# Nanobody design against dihydroneopterin aldolase

The target was dihydroneopterin aldolase from a Pelagibacteraceae bacterium.

Target sequence: MKFFIEIEELKVDTIIGVFEEERLKPQTILISIKCQLDIDHNQDLDNIENVTSYSDIKNEIIKFVSASQYKTLEKLITDLKKQLDDKFPIQIEKLEINKIEIAKKYNAKKVSVSI

Starting nanobody sequence: QVQLQESGGGLVQAGGSLRLSCAASGHTSGVHITGWFRQAPGKEREFVGAIKWINGRTSYADSVKDRFTISRDNAKNTVYLEMNNLKPEDTAVYYCAATNIPRISGLTEGDFAYWGQGTQVTVSS

Structure prediction before any mutation:
Amino acid sequence: MKFFIEIEELKVDTIIGVFEEERLKPQTILISIKCQLDIDHNQDLDNIENVTSYSDIKNEIIKFVSASQYKTLEKLITDLKKQLDDKFPIQIEKLEINKIEIAKKYNAKKVSVSI
Amino acid sequence: QVQLQESGGGLVQAGGSLRLSCAASGHTSGVHITGWFRQAPGKEREFVGAIKWINGRTSYADSVKDRFTISRDNAKNTVYLEMNNLKPEDTAVYYCAATNIPRISGLTEGDFAYWGQGTQVTVSS
Repeated sequence: MKFFIEIEELKVDTIIGVFEEERLKPQTILISIKCQLDIDHNQDLDNIENVTSYSDIKNEIIKFVSASQYKTLEKLITDLKKQLDDKFPIQIEKLEINKIEIAKKYNAKKVSVSI
Repeated sequence: QVQLQESGGGLVQAGGSLRLSCAASGHTSGVHITGWFRQAPGKEREFVGAIKWINGRTSYADSVKDRFTISRDNAKNTVYLEMNNLKPEDTAVYYCAATNIPRISGLTEGDFAYWGQGTQVTVSS
């Protein structure tokens, strides 16, 4: 049996982008992830110490992204994926970063990078 | 219980290559990472490298980075250590080990619960 965690549109504030105003202030971006868990089926799954929690993944995303100052979404998402793959027993199925302010500037519903 | 069996050790000349295998059998669910360690005569057992089963992430000791490659074949429950450009200081008993700790970085000997019996690698000058 395979389990998946999905976190949709997690809000994180970070410095992201190449424009001068973007370098001066954090902006809110939305991060979505779907990943498969590597679960030990011999352990009591009702014991939270035996499973990777949604909170562990969420907290790592927030910690990594909020401390970062990337210029491009492509580099941010690449390094974020590496960080999560290194720390957790997961296989990432989808990772997406939605840049809210540029979508407004383009009069578009969404501007995002995904892998 | 998971059982680990190393194979592929032997004698090789300096500059040569050797591939070790670590076959896992028994109850392997919950094992997240397979690592390689080595112990030279009179020395402490030291970390060589590790691979995470689910996503293939690897970590290596600095002394073997660029020369050693760890790979996996999940269908065979087998991890490989490919050793290239071997040096006399690589002479050691090589052990594979397994852990349920999910992080690939910062692993130490004490993090691993299951161990193979080891295989001798001897590099002649």

All structures and effects on binding described here are computed estimates, and none was measured.

## 1. N55I and R57Y

In the N55I/R57Y mutant, the binder's predicted hold on the target was weaker than that of the starting design, which remained the baseline. In the binder's CDR2, N55 had hydrogen-bonded to the backbone of target D85 and I90, while R57 had formed a salt bridge with target D86. Isoleucine cannot make side-chain hydrogen bonds, and tyrosine has no positive charge. The mutant could not be placed reliably on the target, and neither change could be blamed individually.

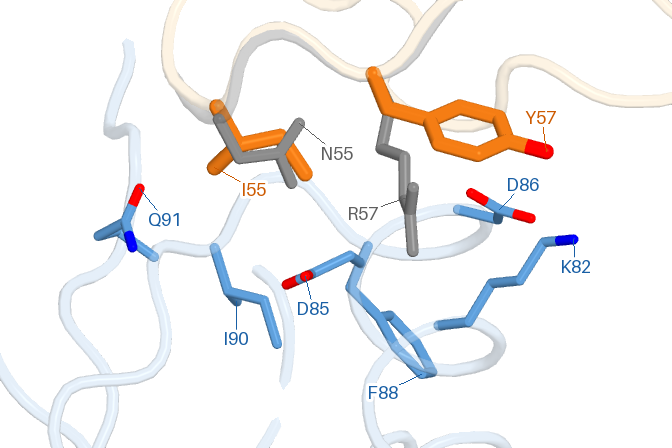
N55I and R57Y overlaid on the baseline pose near target D85, D86 and I90, with old side chains gray, new ones orange and target residues blue. Dashes in these pictures mark polar contacts in a single prediction; the discussion ignores those that don't recur across predictions.

## 2. S105R

The S105R change enhanced predicted affinity for the target. Serine at this CDR3 position had made no consistent contact, whereas the longer arginine lay against target D86 and formed a salt bridge with it. Reaching this acidic helix residue probably accounted for the gain, and the mutant became the baseline.

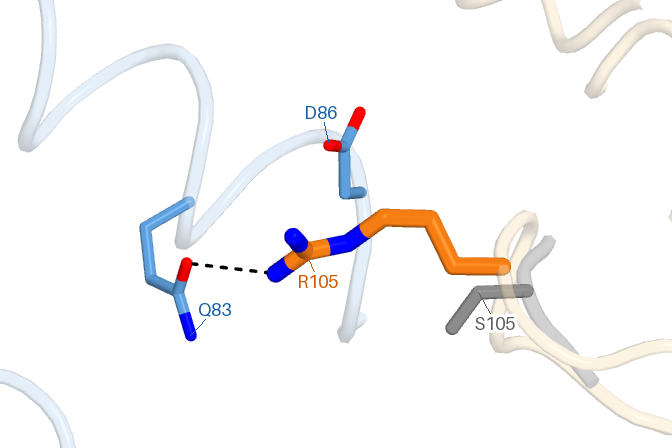
S105R beside target Q83 and D86.

## 3. R103D

Taken alone, R103D was expected to make the binder grip the target more tightly than the baseline did. In CDR3, R103 had only grazed target D86 and K87, but aspartate settled against K87. Placing a negative charge instead of a positive one beside that lysine plausibly helped. The change was kept, even though binder R105 lost its salt bridge and now lay near the like charge of target K87.

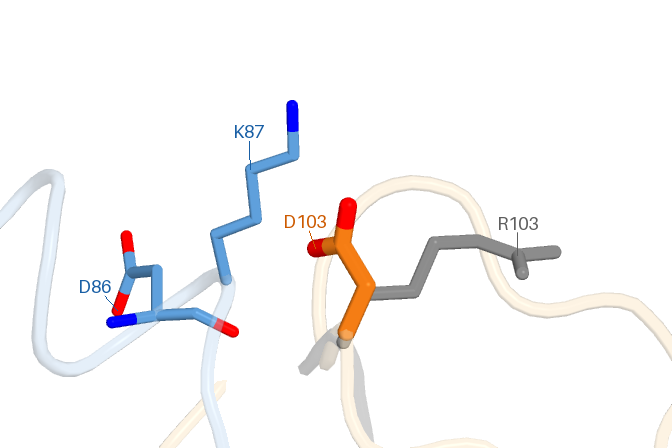
R103D beside target D86 and K87.

## 4. G30N

In the G30N mutant, the binder's modelled hold was essentially unchanged. Glycine in CDR1 had brushed target D40, and asparagine made only glancing contact with target D40 and Q43. The added amide apparently found no useful partner, and the baseline kept G30.

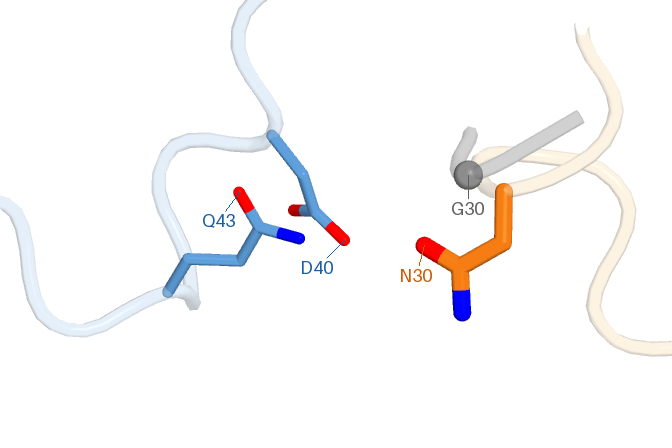
G30N near target D40 and Q43.

## 5. S29N and R57E

Together, S29N and R57E greatly reduced predicted affinity and were discarded. In the baseline, S29 of CDR1 hydrogen-bonded to target D40, and binder R57 rested against target K82, D85 and D86. No dependable pose emerged for the mutant. Glutamate may have been repelled by target D85 and D86, although disturbing the serine's hydrogen bond could also have contributed.

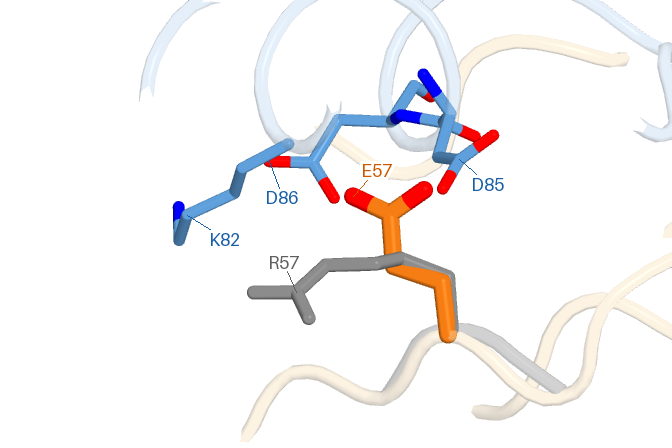
R57E overlaid on the baseline pose near target K82, D85 and D86.

## 6. R57Y

On its own, R57Y was predicted to make binding far weaker than in the baseline. It removed the CDR2 arginine that paired with target D86, and the mutant's placement was too uncertain to assign new contacts. A rigid, bulky ring may have fitted poorly against this charged helix surface. The baseline retained R57.

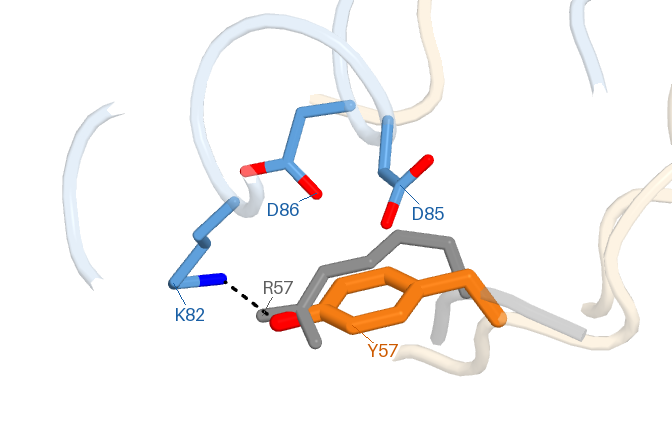
R57Y with target K82, D85 and D86.

## 7. I104H

In the I104H mutant, the computed hold on the target was much weaker, so I104 stayed. This CDR3 isoleucine had leaned on target D86, with a hydrogen bond joining their backbones. The mutant gave no trustworthy pose, but a flat, polar ring may have been a poor substitute for the branched aliphatic side chain that supported this pairing.

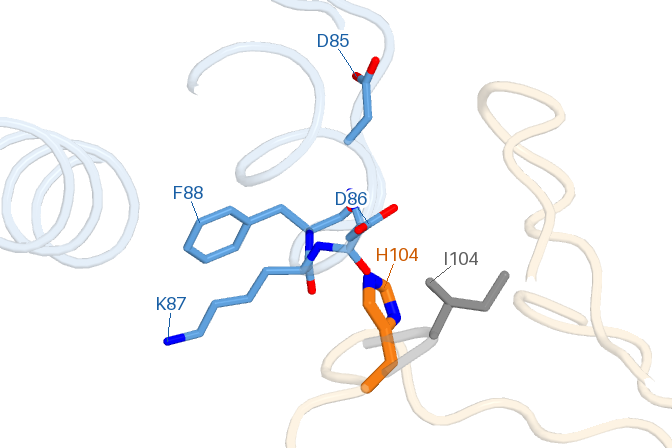
I104H overlaid on the baseline pose near target D85, D86, K87 and F88.

## 8. H27N and R57S

The H27N and R57S changes enhanced predicted affinity, and both entered the baseline. In CDR1, asparagine skimmed target N42 much as histidine had. In CDR2, serine gave up the salt bridge to target D86 but hydrogen-bonded to that residue, stayed against target D85, and removed a positive charge from the vicinity of target K82. A small polar residue thus seemed to suit this mixed-charge patch, although the effects of the two changes were not separated.

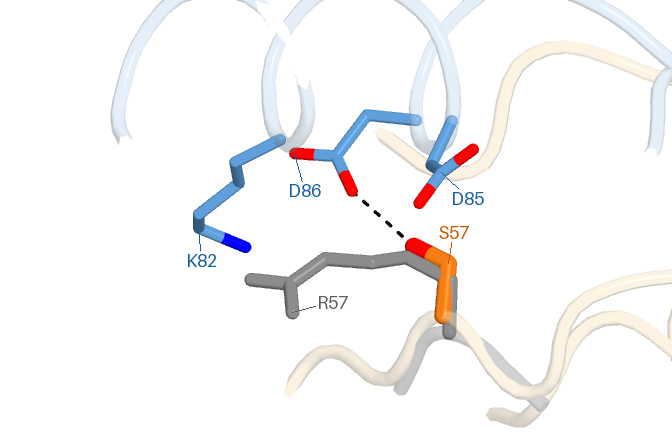
R57S beside target K82, D85 and D86.

## 9. D103R and R105S

The D103R/R105S mutant was expected to bind far less tightly than the baseline and was not kept. Restoring these original CDR3 residues left R103 with only marginal contact to target D86 and K87, and S105 with no stable partner. The loss agreed with the earlier gains from engaging these target residues through D103 and R105.

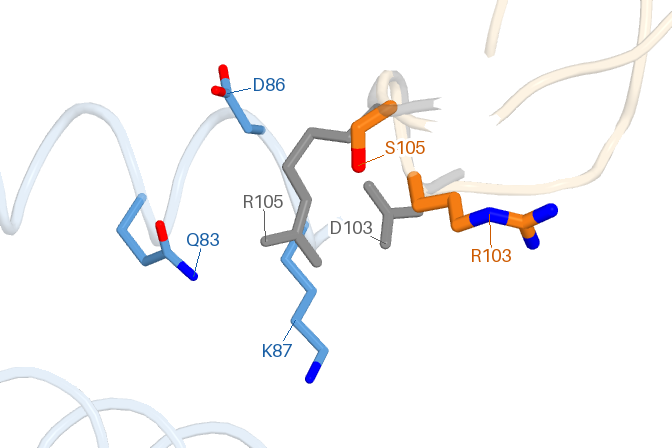
D103R and R105S near target Q83, D86 and K87.

## 10. S29D and D103Y

In the S29D/D103Y mutant, the predicted hold was much weaker, and the baseline stood. Binder S29 had hydrogen-bonded to target D40; aspartate instead brought a like charge close to it while touching target H41. In CDR3, tyrosine preserved contact with target K87 but offered no complementary charge. Either change could have been costly, and the return of the salt bridge from binder R105 to target D86 did not compensate.

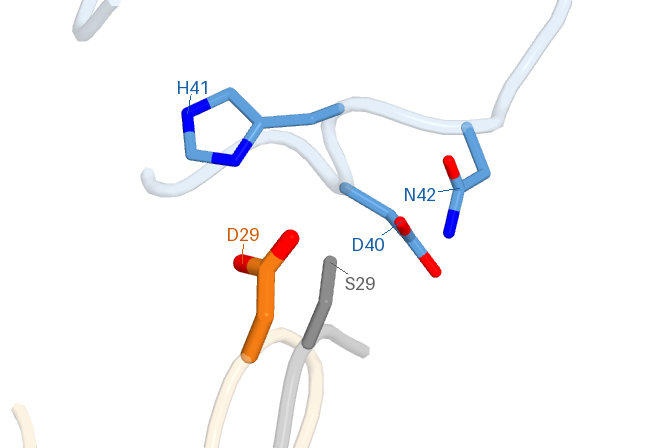
S29D near target D40, H41 and N42.

## 11. K52E

The K52E change sharply reduced computed affinity and was rejected. K52 in CDR2 had hydrogen-bonded to the backbone of target D85, D86 and F88, where a helix gives way to a loop. Exposed carbonyl oxygens at a helix end suit a positively charged donor such as lysine. Glutamate is negative and cannot donate these bonds, which may explain why no convincing pose was found.

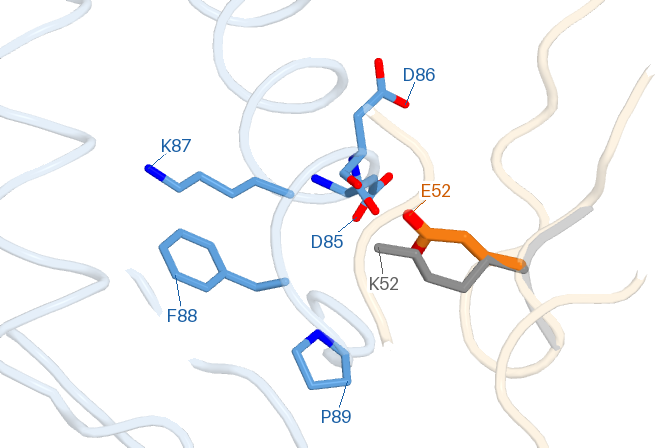
K52E overlaid on the baseline pose near target D85, D86 and F88.

## 12. N100H and P102A

Taken together, N100H and P102A were predicted to tighten binding, and both CDR3 changes were carried forward. N100 had lacked a persistent contact, while histidine lightly touched target D40. Alanine sat against target P89 as proline had.

Other contacts appeared farther away: binder N27 hydrogen-bonded to target N42, binder S29 bonded to the backbone of target H41, and binder K52 pressed against target F88. The benefit may therefore have come indirectly, through a small adjustment in how the loops were seated.

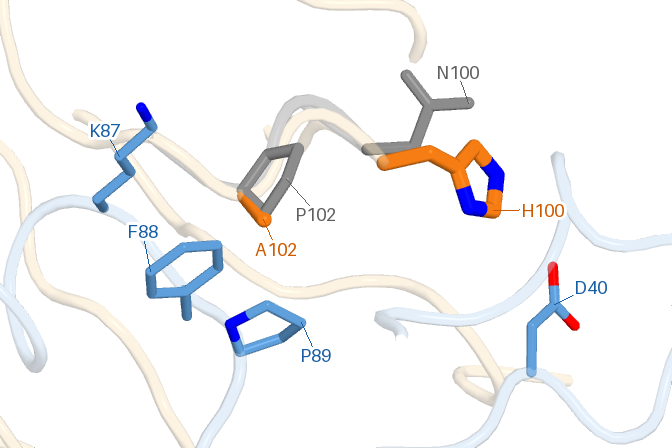
N100H and P102A near target D40, K87, F88 and P89.

## 13. T58V

In the T58V mutant, the modelled hold was about the same. The CDR2 threonine had scarcely reached target K82, and the similarly sized valine made no lasting contact. The hydroxyl apparently contributed little, and the baseline kept T58.

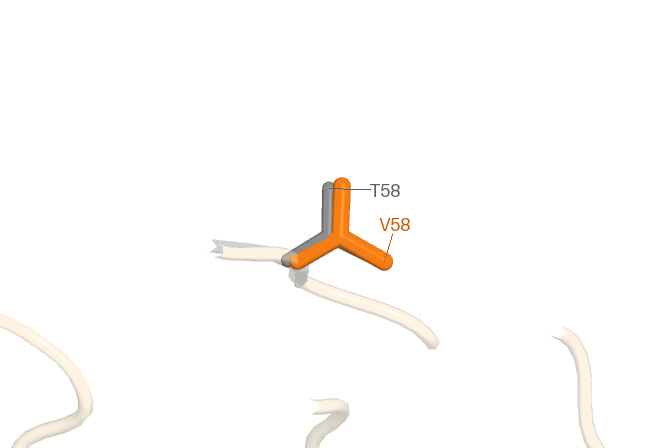
T58V, with no target residue close enough to be drawn.

## 14. I104K

The I104K change greatly reduced predicted affinity and was dropped. Lysine retained both the backbone hydrogen bond and the packing with target D86, and even added a salt bridge. However, it approached the like charge of target K82, and the contacts recently gained by binder N27, S29 and K52 disappeared. Considered alongside I104H, this suggested that an uncharged aliphatic side chain suited the position better than a polar one.

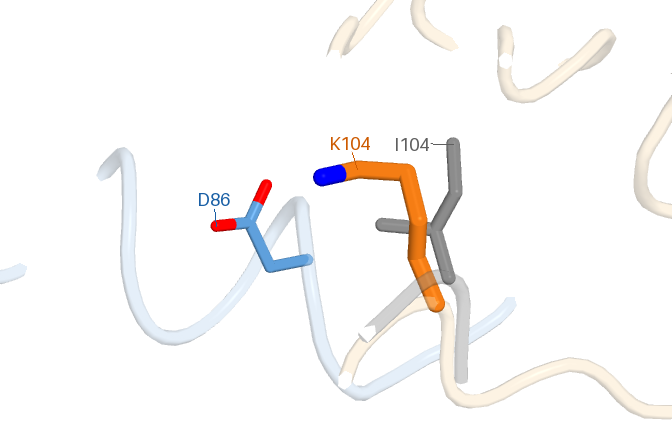
I104K beside target D86.

## 15. N27Y and N55Y

The N27Y/N55Y mutant was expected to bind much less tightly than the baseline, so both asparagines remained. Binder N27 had hydrogen-bonded to target N42, and binder N55 to the backbone of target D85 and I90. Tyrosine may have been too large to reproduce these close polar contacts, but without a reliable pose or separate mutants, the cause remained open.

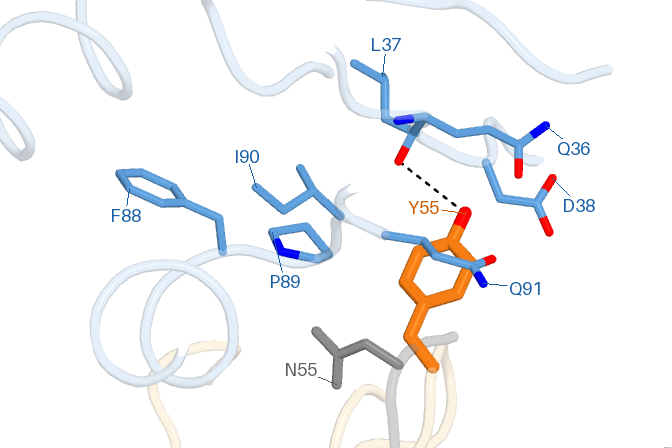
N55Y near target F88, P89, I90 and Q91.

## 16. V31L and I54D

In the V31L/I54D mutant, the computed hold was far weaker, and neither change was adopted. V31 in CDR1 had made only slight contact with target D38, whereas I54 in CDR2 had nestled against target D38, P89, I90 and Q91. The mutant could not be positioned with confidence. Replacing a hydrophobic side chain with a negative one beside target D38 was a plausible cause, though an effect of leucine could not be excluded.

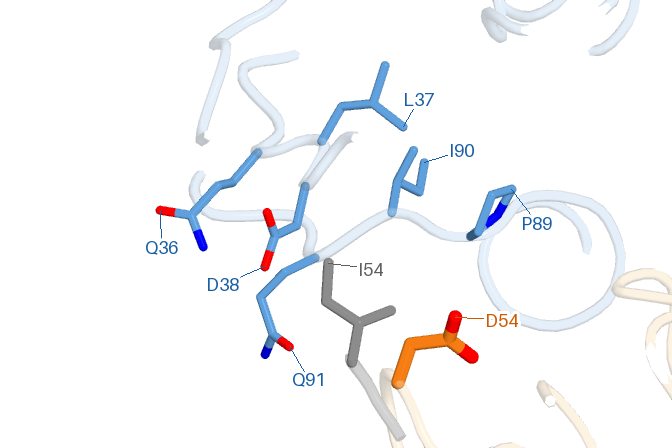
I54D near target D38, P89, I90 and Q91.

## 17. A102P

The A102P change was roughly neutral with respect to predicted affinity, and A102 stayed in the baseline. Both residues lay against target P89. Because restoring proline made little difference, the gain in mutant 12 probably owed more to N100H, despite that histidine's faint direct contact.

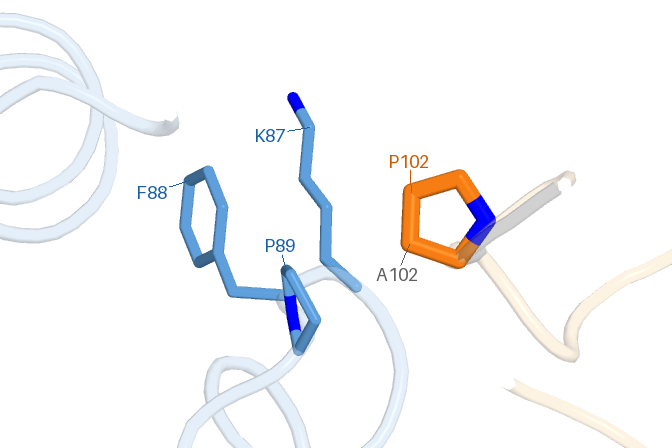
A102P near target K87, F88 and P89.

## 18. H32M and A102F

Taken together, H32M and A102F were predicted to loosen binding, and the baseline was retained. In CDR1, methionine still touched target D38 but lost histidine's hydrogen bond to it and its contact with target P89. In CDR3, phenylalanine reached target F88 as well as P89.

Binder T58 gained a backbone hydrogen bond to target K82, and binder R105 met target K87, but the contacts that binder N27, S29 and K52 had gained in mutant 12 were lost. Either the missing histidine or the larger ring could have shifted the fit.

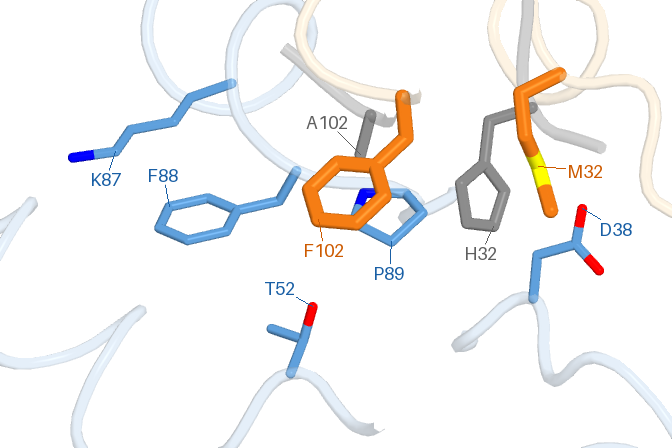
H32M and A102F near target D38, K87, F88 and P89.

## The final design

The best design overall was mutant 12, which carried H27N, R57S, N100H, P102A, R103D and S105R. It was predicted to bind far better than the starting nanobody, with moderate confidence in the modelled interface.

Final sequence: QVQLQESGGGLVQAGGSLRLSCAASGNTSGVHITGWFRQAPGKEREFVGAIKWINGSTSYADSVKDRFTISRDNAKNTVYLEMNNLKPEDTAVYYCAATHIADIRGLTEGDFAYWGQGTQVTVSS

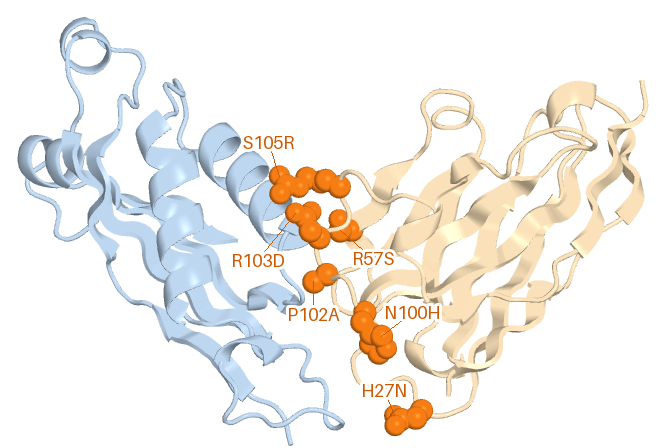
The final complex, with the target pale blue, the binder pale orange and side chains that differ from the start shown as orange spheres.

## What the target asks of a binder

Around the helix end at target D85 to F88, the predictions favored hydrogen-bond donors directed at the backbone: lysine at binder position 52 and asparagine at 55. They also favored a small polar residue at 57, aspartate at 103 beside target K87, and isoleucine at 104 and arginine at 105 against target D86.

Near target D38 and P89, the preferred binder had hydrophobic I54, hydrogen-bonding H32, and compact alanine or proline at 102. Along the target's D40 to N42 loop, it used the small, neutral, polar N27 and S29, with H100 probably helping indirectly. The changes tried at binder positions 30 and 58 mattered little.

The predictions argued most directly against glutamate at 52, tyrosine at 57, and histidine or lysine at 104. Paired changes also cast doubt on acidic residues at 29, 54 and 57, all near target aspartates, and on sacrificing the hydrogen bonds of binder H32 or N55. An added salt bridge did not by itself ensure stronger predicted binding.